Antibody Mutations at a Helical Site on an Mth938-like Protein

The target was an Mth938-like domain-containing protein, and the binder was an antibody Fv with a heavy and a light chain. The site was a largely helical surface rich in acidic side chains.

Target sequence: MIDSYTFGRIVIDGETYTNDVIIFPNRVKDNWWRKEGHILNPEDLKEVSEESPEVLIVGKGANGRLTVPPETRDYIESQGVDLIVEKSDKATETYNEIKDKKKVVAAFHLTC

Starting Fv: VH: QVQLQESGPGLVKPSETLSLTCTVSGFKVKFYSLHWVRQAPGKGLEWLGVIKPFGYTDYNTPFTSRLTISVDTSKNQFSLKLSSVTAADTAVYYCARAYGMGFDHWGQGTLVTVSS VL: EIVLTQSPDFQSVTPKEKVTITCRASQSVSNRLHWYQQKPDQSPKLLIKHASQSASGIPSRFSGSGSGTDFTLTINSLEAEDAATYYCQQNLNQRLTFGQGTKLEIK

In silico complex, binder last:
Amino acid sequence: MIDSYTFGRIVIDGETYTNDVIIFPNRVKDNWWRKEGHILNPEDLKEVSEESPEVLIVGKGANGRLTVPPETRDYIESQGVDLIVEKSDKATETYNEIKDKKKVVAAFHLTC
Amino acid sequence: QVQLQESGPGLVKPSETLSLTCTVSGFKVKFYSLHWVRQAPGKGLEWLGVIKPFGYTDYNTPFTSRLTISVDTSKNQFSLKLSSVTAADTAVYYCARAYGMGFDHWGQGTLVTVSS
Amino acid sequence: EIVLTQSPDFQSVTPKEKVTITCRASQSVSNRLHWYQQKPDQSPKLLIKHASQSASGIPSRFSGSGSGTDFTLTINSLEAEDAATYYCQQNLNQRLTFGQGTKLEIK
Repeated sequence: MIDSYTFGRIVIDGETYTNDVIIFPNRVKDNWWRKEGHILNPEDLKEVSEESPEVLIVGKGANGRLTVPPETRDYIESQGVDLIVEKSDKATETYNEIKDKKKVVAAFHLTC
Repeated sequence: QVQLQESGPGLVKPSETLSLTCTVSGFKVKFYSLHWVRQAPGKGLEWLGVIKPFGYTDYNTPFTSRLTISVDTSKNQFSLKLSSVTAADTAVYYCARAYGMGFDHWGQGTLVTVSS
Repeated sequence: EIVLTQSPDFQSVTPKEKVTITCRASQSVSNRLHWYQQKPDQSPKLLIKHASQSASGIPSRFSGSGSGTDFTLTINSLEAEDAATYYCQQNLNQRLTFGQGTKLEIK
């Protein structure tokens, strides 16, 4: 459960994170690093594909600066994964709404 | 446009290795699940196996000891090798791309005959 | 292995009739069942994905229904060009199987 989100800070099950994260069903990957800081590439999502979720939520940052190119959307959706891309504050609401109804992975850009 | 095309020898001798290549355009092989399916003359479709993004493979049980599926990202191709072939391996071989778990694009197919 | 059994194996049909083809799975596949059309000397073509969703460019006369173990493909006013073999396919657990096929011929 995401307890709170503000610019550069997310609290998940009482633990505070200040770097980008991926939330898996049973763990949180801290310090999620991307090859290109504001462009989401398929290589950045290898662990997500290995998890085989029903839904991937991507938080684009507070200002929506993380771009999800068509190639990356195709990579995810071609595996039968529903992709939801929202600014990170809305993405936290969506995650908390559906995390108990579906197998969800959520990848968050915390800043811009 | 998305296109797939099989290529390789049409005739293979028994006990040898059947080798096929699928050349694709309109997408990068690196990022899709890519399948081989075959059809013996007058018969139904038989799934052989898949290569998934980042090189993960899974093979239909009867073929696990004889089948290798591989990818060449620099040539945008993926390939099939089936060892120790017999007449029972005579079939039309198709390569196909998965999208949303269905096979949305198929090659035209290539007939491979296993004969002395 | 999940076995898919289609019915009938063969059917001789008249244009404008409603045609129903069934696919039964040996265990539940949820909605992870797809339908393909294969005309003579052609590669298969995806018709229906996820039991009931039409693939891109598929005529509205084709529809799919079912869930779990029992699935149906319906052609709701057959056209002569629909003479083909139809296959169901499941991919619930990444070990894919096809049904044996249903051949439709025009009377």

Numbering runs sequentially along each chain rather than by an antibody scheme. At the start, heavy F31, P53 and F54 gathered around target Y75, while heavy K28 and K30 paired with target E71 and E43. Heavy Y32, Y99 and G100 met target S78. All structures and effects on binding were computational judgments of a predicted interface, and none was measured. Each round mutated the parent sequence, meaning the best design up to that point.

1. Light Q94N lowered computed binding. The glutamine, in CDR-L3, had made no lasting contact with the target, yet shortening it by one methylene left the complex without a reliable predicted arrangement. The contacts did not explain the loss.

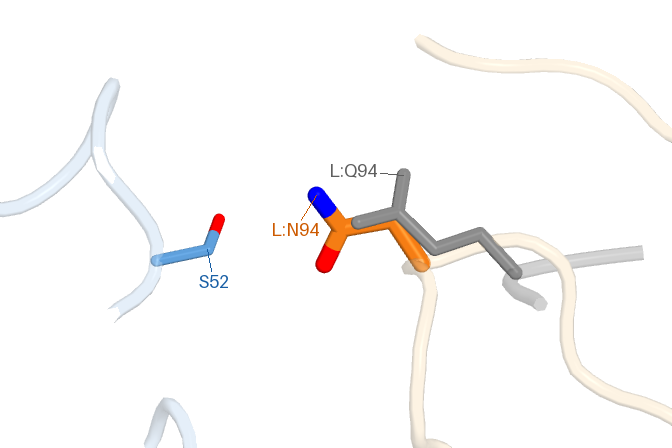
Light Q94N is shown with target S52, the old side chain in gray, the new one in orange and the target in blue. The close-ups each come from a single predicted structure, whose polar contacts are dashed; some don't hold up in repeat predictions, and the text doesn't count them.

2. With heavy F54L, computed binding went down. The CDR-H2 phenylalanine had rested against target E43, K46 and Y75, whereas the leucine variant could not be placed with confidence. Leucine is also hydrophobic, but it probably could not replace a flat ring lying across a tyrosine and the carbon stems of two charged residues.

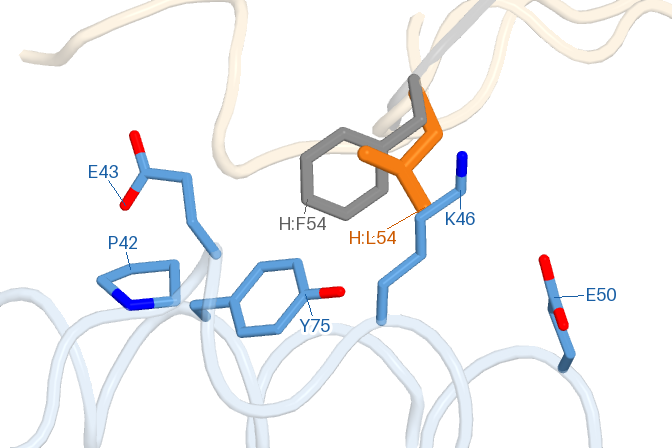
Heavy F54L is laid onto the earlier pose, with target P42, E43, K46, E50 and Y75.

3. Heavy F31Y raised computed binding and entered the parent sequence. This CDR-H1 ring kept its contacts with target P42, E43, E71 and Y75 and added a hydrogen bond to E43. The gain probably came from offering a hydroxyl to an acidic neighbor while preserving the aromatic packing.

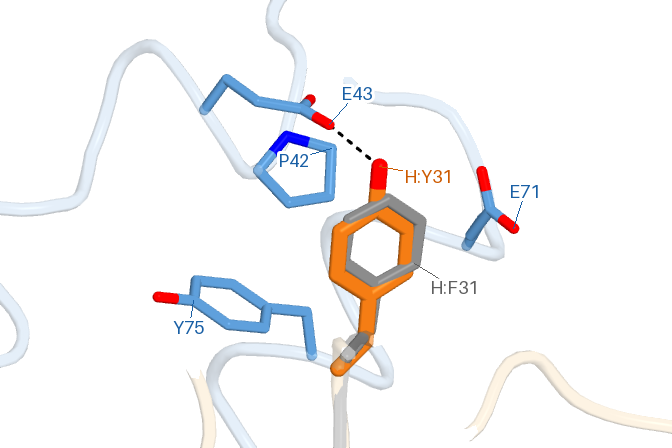
Heavy F31Y is shown among target P42, E43, E71 and Y75.

4. Heavy G100N sent computed binding far down. In CDR-H3, the glycine had formed a backbone-to-backbone hydrogen bond with target S78. The asparagine variant yielded no dependable model of the complex, so the cause of its poor showing in this parent sequence remained unclear.

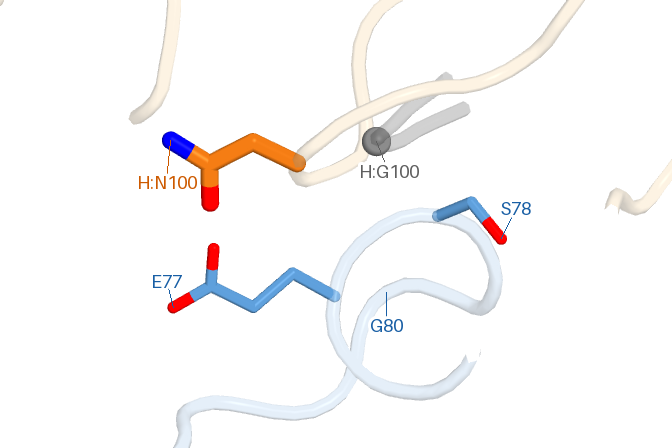
Heavy G100N is shown beside target E77, S78 and G80.

5. After heavy P53I, computed binding fell sharply. The CDR-H2 proline had lain against target Y75, and with isoleucine the binding geometry became uncertain. Proline is compact and restricts its own backbone, so it may have both fitted the tyrosine and positioned the neighboring heavy F54.

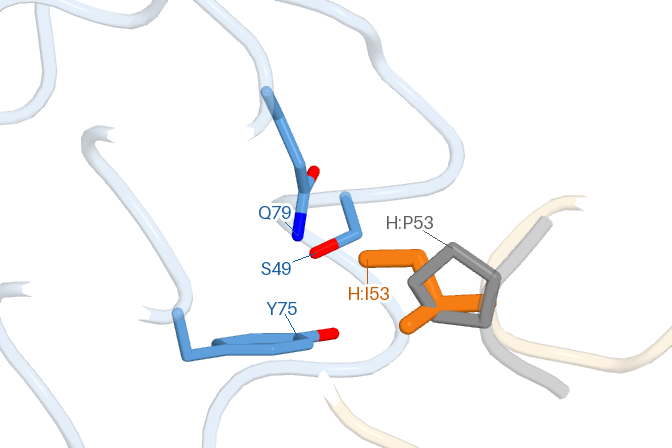
Heavy P53I is overlaid on the earlier pose, with target S49, Y75 and Q79.

6. Heavy Y32N brought computed binding down. The CDR-H1 tyrosine had leaned on target S78, whereas asparagine met target D74. Heavy Y31 and S33 gained hydrogen bonds to target Y75 and S78, respectively, but heavy Y31 lost its packing against target E43. The new polar contacts apparently did not repay the lost aromatic ones.

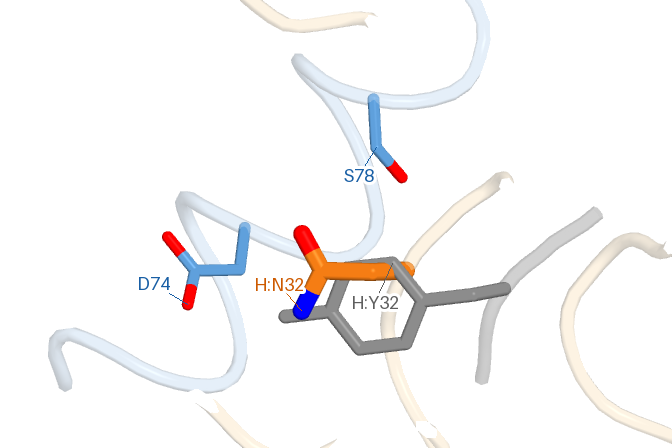
Heavy Y32N is shown with target D74 and S78.

7. Heavy Y31E caused a large drop in computed binding. Tyrosine had covered target P42, E43, E71 and Y75 and donated a hydrogen bond to E43; the glutamate variant had no trustworthy placement. Removing the ring and bringing a negative charge near two target glutamates probably both contributed.

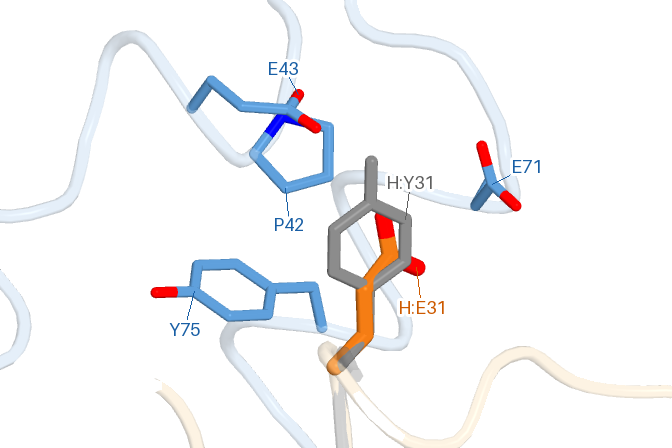
Heavy Y31E is laid onto the earlier pose, with target P42, E43, E71 and Y75.

8. With heavy P53N, computed binding went far down. The proline's contact with target Y75 gave way to an unresolved interface. A polar replacement had now fared much like a hydrophobic one, suggesting that the position depended on proline's particular shape and rigidity.

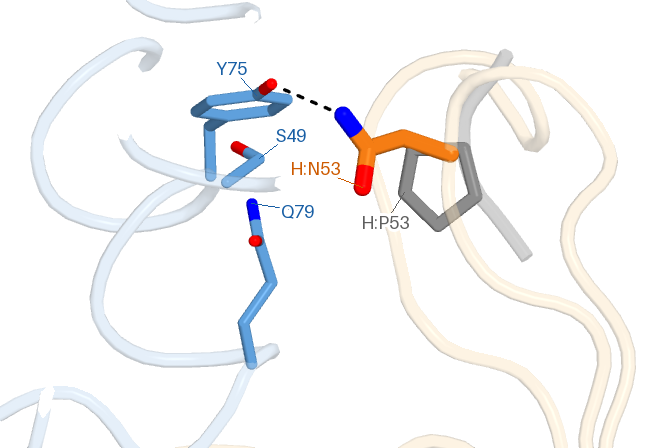
Heavy P53N is shown near target S49, Y75 and Q79.

9. Heavy Y56R moved computed binding up and was carried forward. At this CDR-H2 position, a hydrogen bond from tyrosine to target E50 became a salt bridge from arginine. A long, positively charged side chain plausibly suited both that carboxylate and the generally acidic surface.

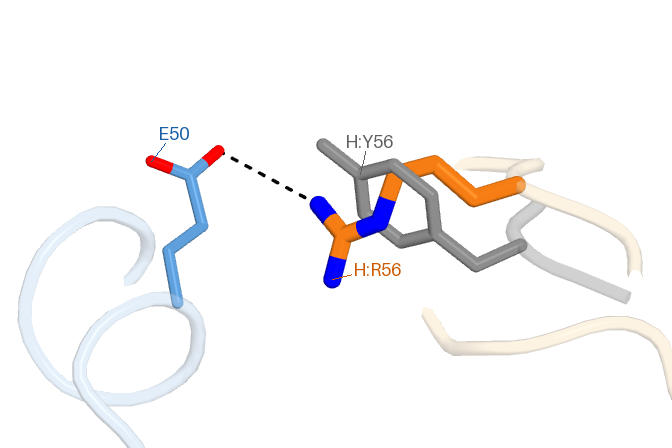
Heavy Y56R is shown with target E50.

10. Heavy F54Y cut computed binding steeply. Phenylalanine had fitted against target E43, K46 and Y75, but one added hydroxyl left the complex poorly defined. That group may have lacked room or a hydrogen-bond partner. The same substitution had helped at heavy position 31, so its value evidently depended on the surroundings.

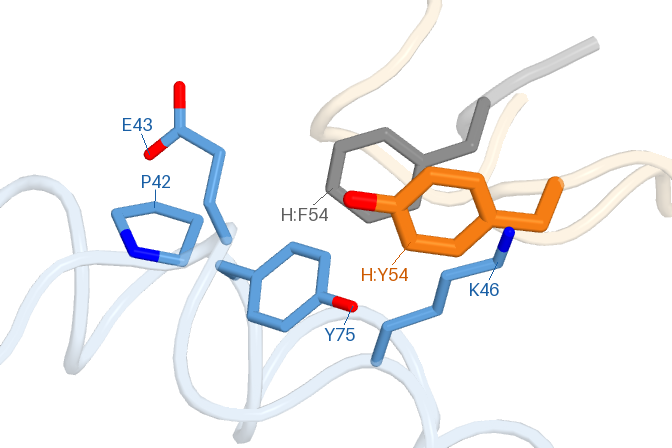
Heavy F54Y is shown among target P42, E43, K46 and Y75.

11. Heavy G100N sent computed binding up and joined the parent sequence. Asparagine kept the backbone hydrogen bond that glycine had made with target S78 and added packing against target G80. The only difference from round 4 was the presence of heavy Y56R. Perhaps the arginine steadied the complex enough for the extra contact to form, although the contacts alone did not explain the reversal.

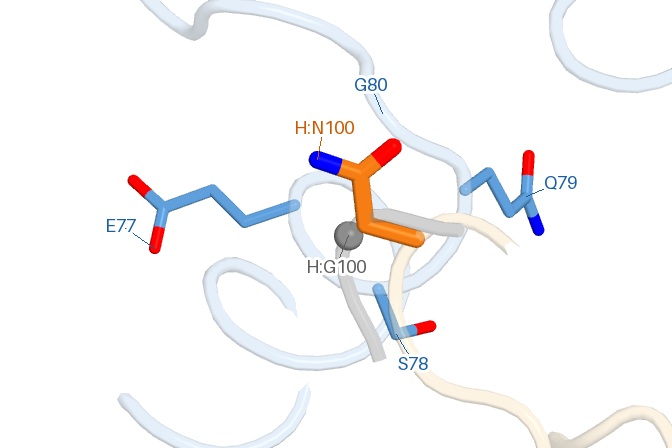
Heavy G100N is shown beside target E77, S78, Q79 and G80.

12. After heavy N100P, computed binding dropped a long way. Asparagine had bonded to the backbone of target S78 and touched G80, while proline gave no credible bound structure. Proline lacks a backbone amide hydrogen and restricts loop shape, and either property could have disrupted that bond.

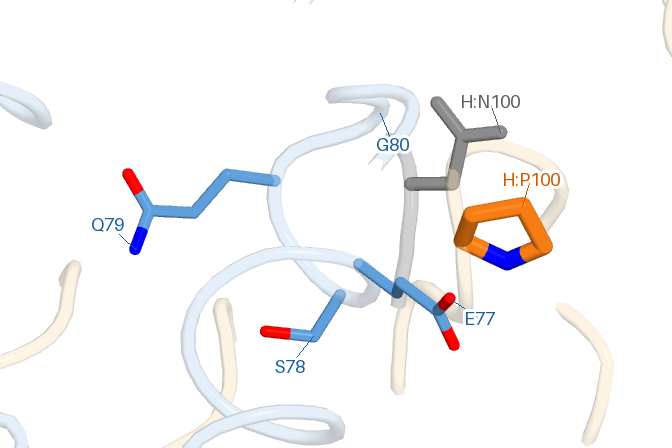
Heavy N100P is shown beside target E77, S78, Q79 and G80.

13. With heavy K30L, computed binding went up, and the mutation was kept. The CDR-H1 lysine had formed a salt bridge with target E43, whereas leucine made no persistent target contact. The contacts did not account for the gain, but they suggested that this salt bridge was dispensable.

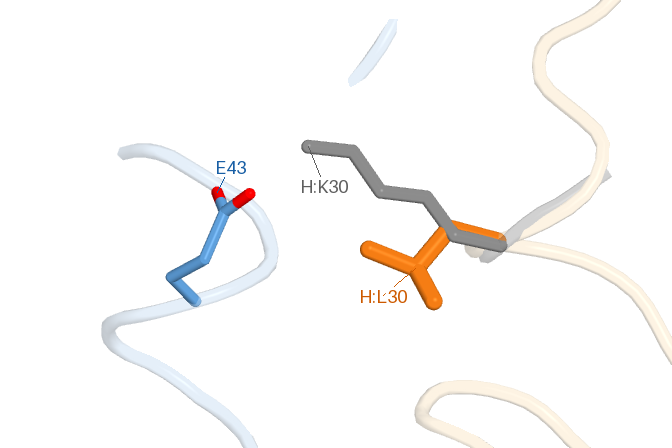
Heavy K30L is shown with target E43.

14. Heavy Y99N drove computed binding far down. The CDR-H3 tyrosine had hydrogen-bonded to target D74 and lain along D74, E77 and S78; asparagine only grazed target E77, S78 and G80, and the antibody shifted. Heavy Y31 and S33 gained backbone hydrogen bonds to target S78, and heavy Y32 met target D74. However, heavy Y31 lost its hold on target E43, and heavy K28 its packing against target E71. The large ring therefore seemed to help set the orientation of the whole interface.

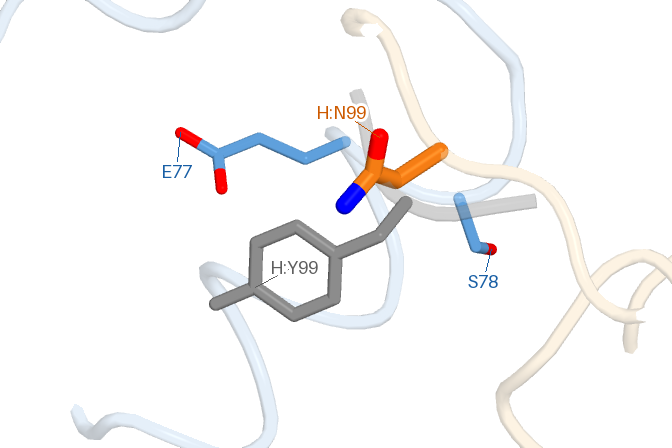
Heavy Y99N is shown with target E77 and S78, with the old binder laid onto the new pose.

15. Heavy Y99H lowered computed binding greatly. Histidine preserved the hydrogen bond to target D74 and the contact with S78, but no longer packed against D74 or E77. Heavy R56 regained its salt bridge to target E50, which had lapsed in the parent sequence, without rescuing the variant. Together with round 14, this suggested that tyrosine's broad packing surface was needed as well as its hydrogen bond.

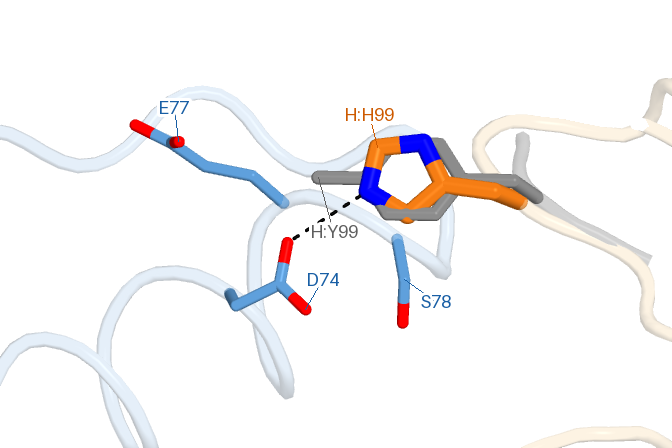
Heavy Y99H is shown with target D74, E77 and S78.

16. Heavy S33I left computed binding about level and was not retained. The CDR-H1 serine had no stable target contact, and isoleucine merely brushed target Q79, while heavy Y32 gained packing against target D74. These additions were apparently too marginal to matter.

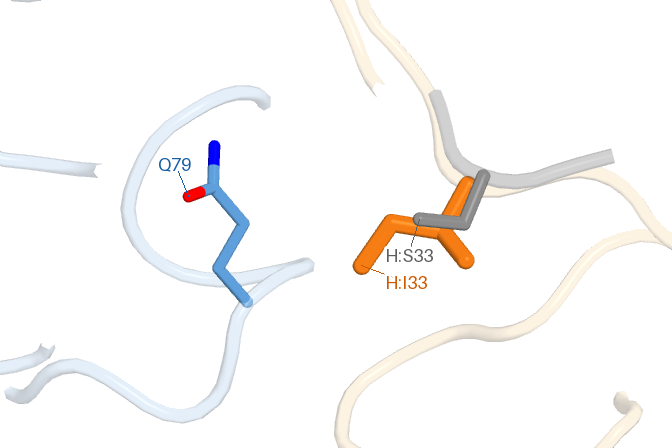
Heavy S33I is shown near target Q79.

17. With heavy K28F, computed binding was essentially unchanged, and the parent sequence stayed as it was. The CDR-H1 lysine had packed against target E71 and formed a salt bridge with it, whereas phenylalanine scarcely reached it. Salt bridges exposed to water often contribute little, which may explain the tolerance.

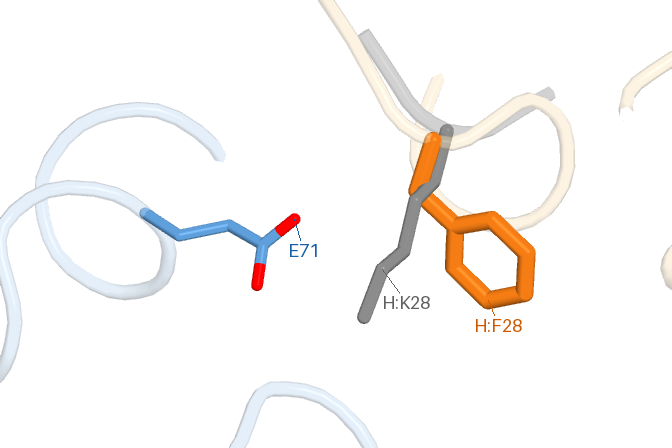
Heavy K28F is shown with target E71.

The best design overall was the one from round 13, which carried heavy K30L+F31Y+Y56R+G100N. Its computed binding was far above that of the starting Fv, and its interface was predicted with confidence.

Final Fv: VH: QVQLQESGPGLVKPSETLSLTCTVSGFKVLYYSLHWVRQAPGKGLEWLGVIKPFGRTDYNTPFTSRLTISVDTSKNQFSLKLSSVTAADTAVYYCARAYNMGFDHWGQGTLVTVSS VL: EIVLTQSPDFQSVTPKEKVTITCRASQSVSNRLHWYQQKPDQSPKLLIKHASQSASGIPSRFSGSGSGTDFTLTINSLEAEDAATYYCQQNLNQRLTFGQGTKLEIK

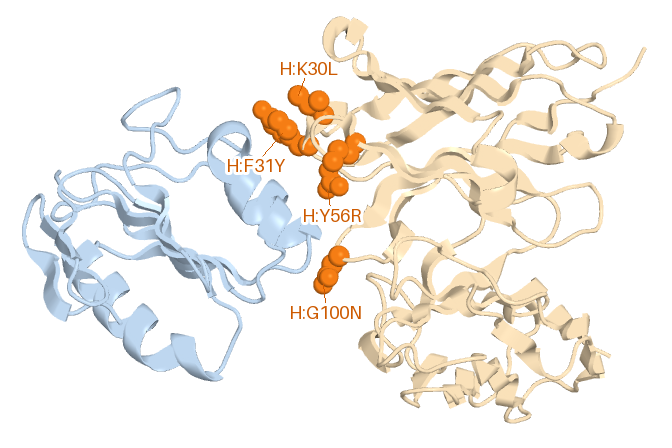
The whole final complex is shown with the target in pale blue, the binder in pale orange and the side chains that differ from the start as orange spheres.

The predictions favored an interface built on heavy-chain rings. Around target Y75, they preferred tyrosine at heavy 31, whose hydroxyl reached target E43, together with proline at heavy 53 and phenylalanine at heavy 54. Along target D74 to S78, they preferred tyrosines at heavy 32 and 99, both of which packed against S78 and hydrogen-bonded to D74 in the final model. Heavy 100 supplied a backbone hydrogen bond to target S78, and asparagine there was favored only once heavy R56 was present.

Salt bridges were a less dependable guide. Arginine was favored at heavy 56, although its bridge to target E50 was absent from the final model, and the lysines at heavy 28 and 30 could each be replaced without lowering computed binding. The predictions argued against an acid at heavy 31, smaller side chains at heavy 32 or 99, loss of the proline at heavy 53, leucine or tyrosine at heavy 54, proline at heavy 100 and asparagine at light 94. They favored keeping the ring packing intact and adding polar contacts where it was left undisturbed.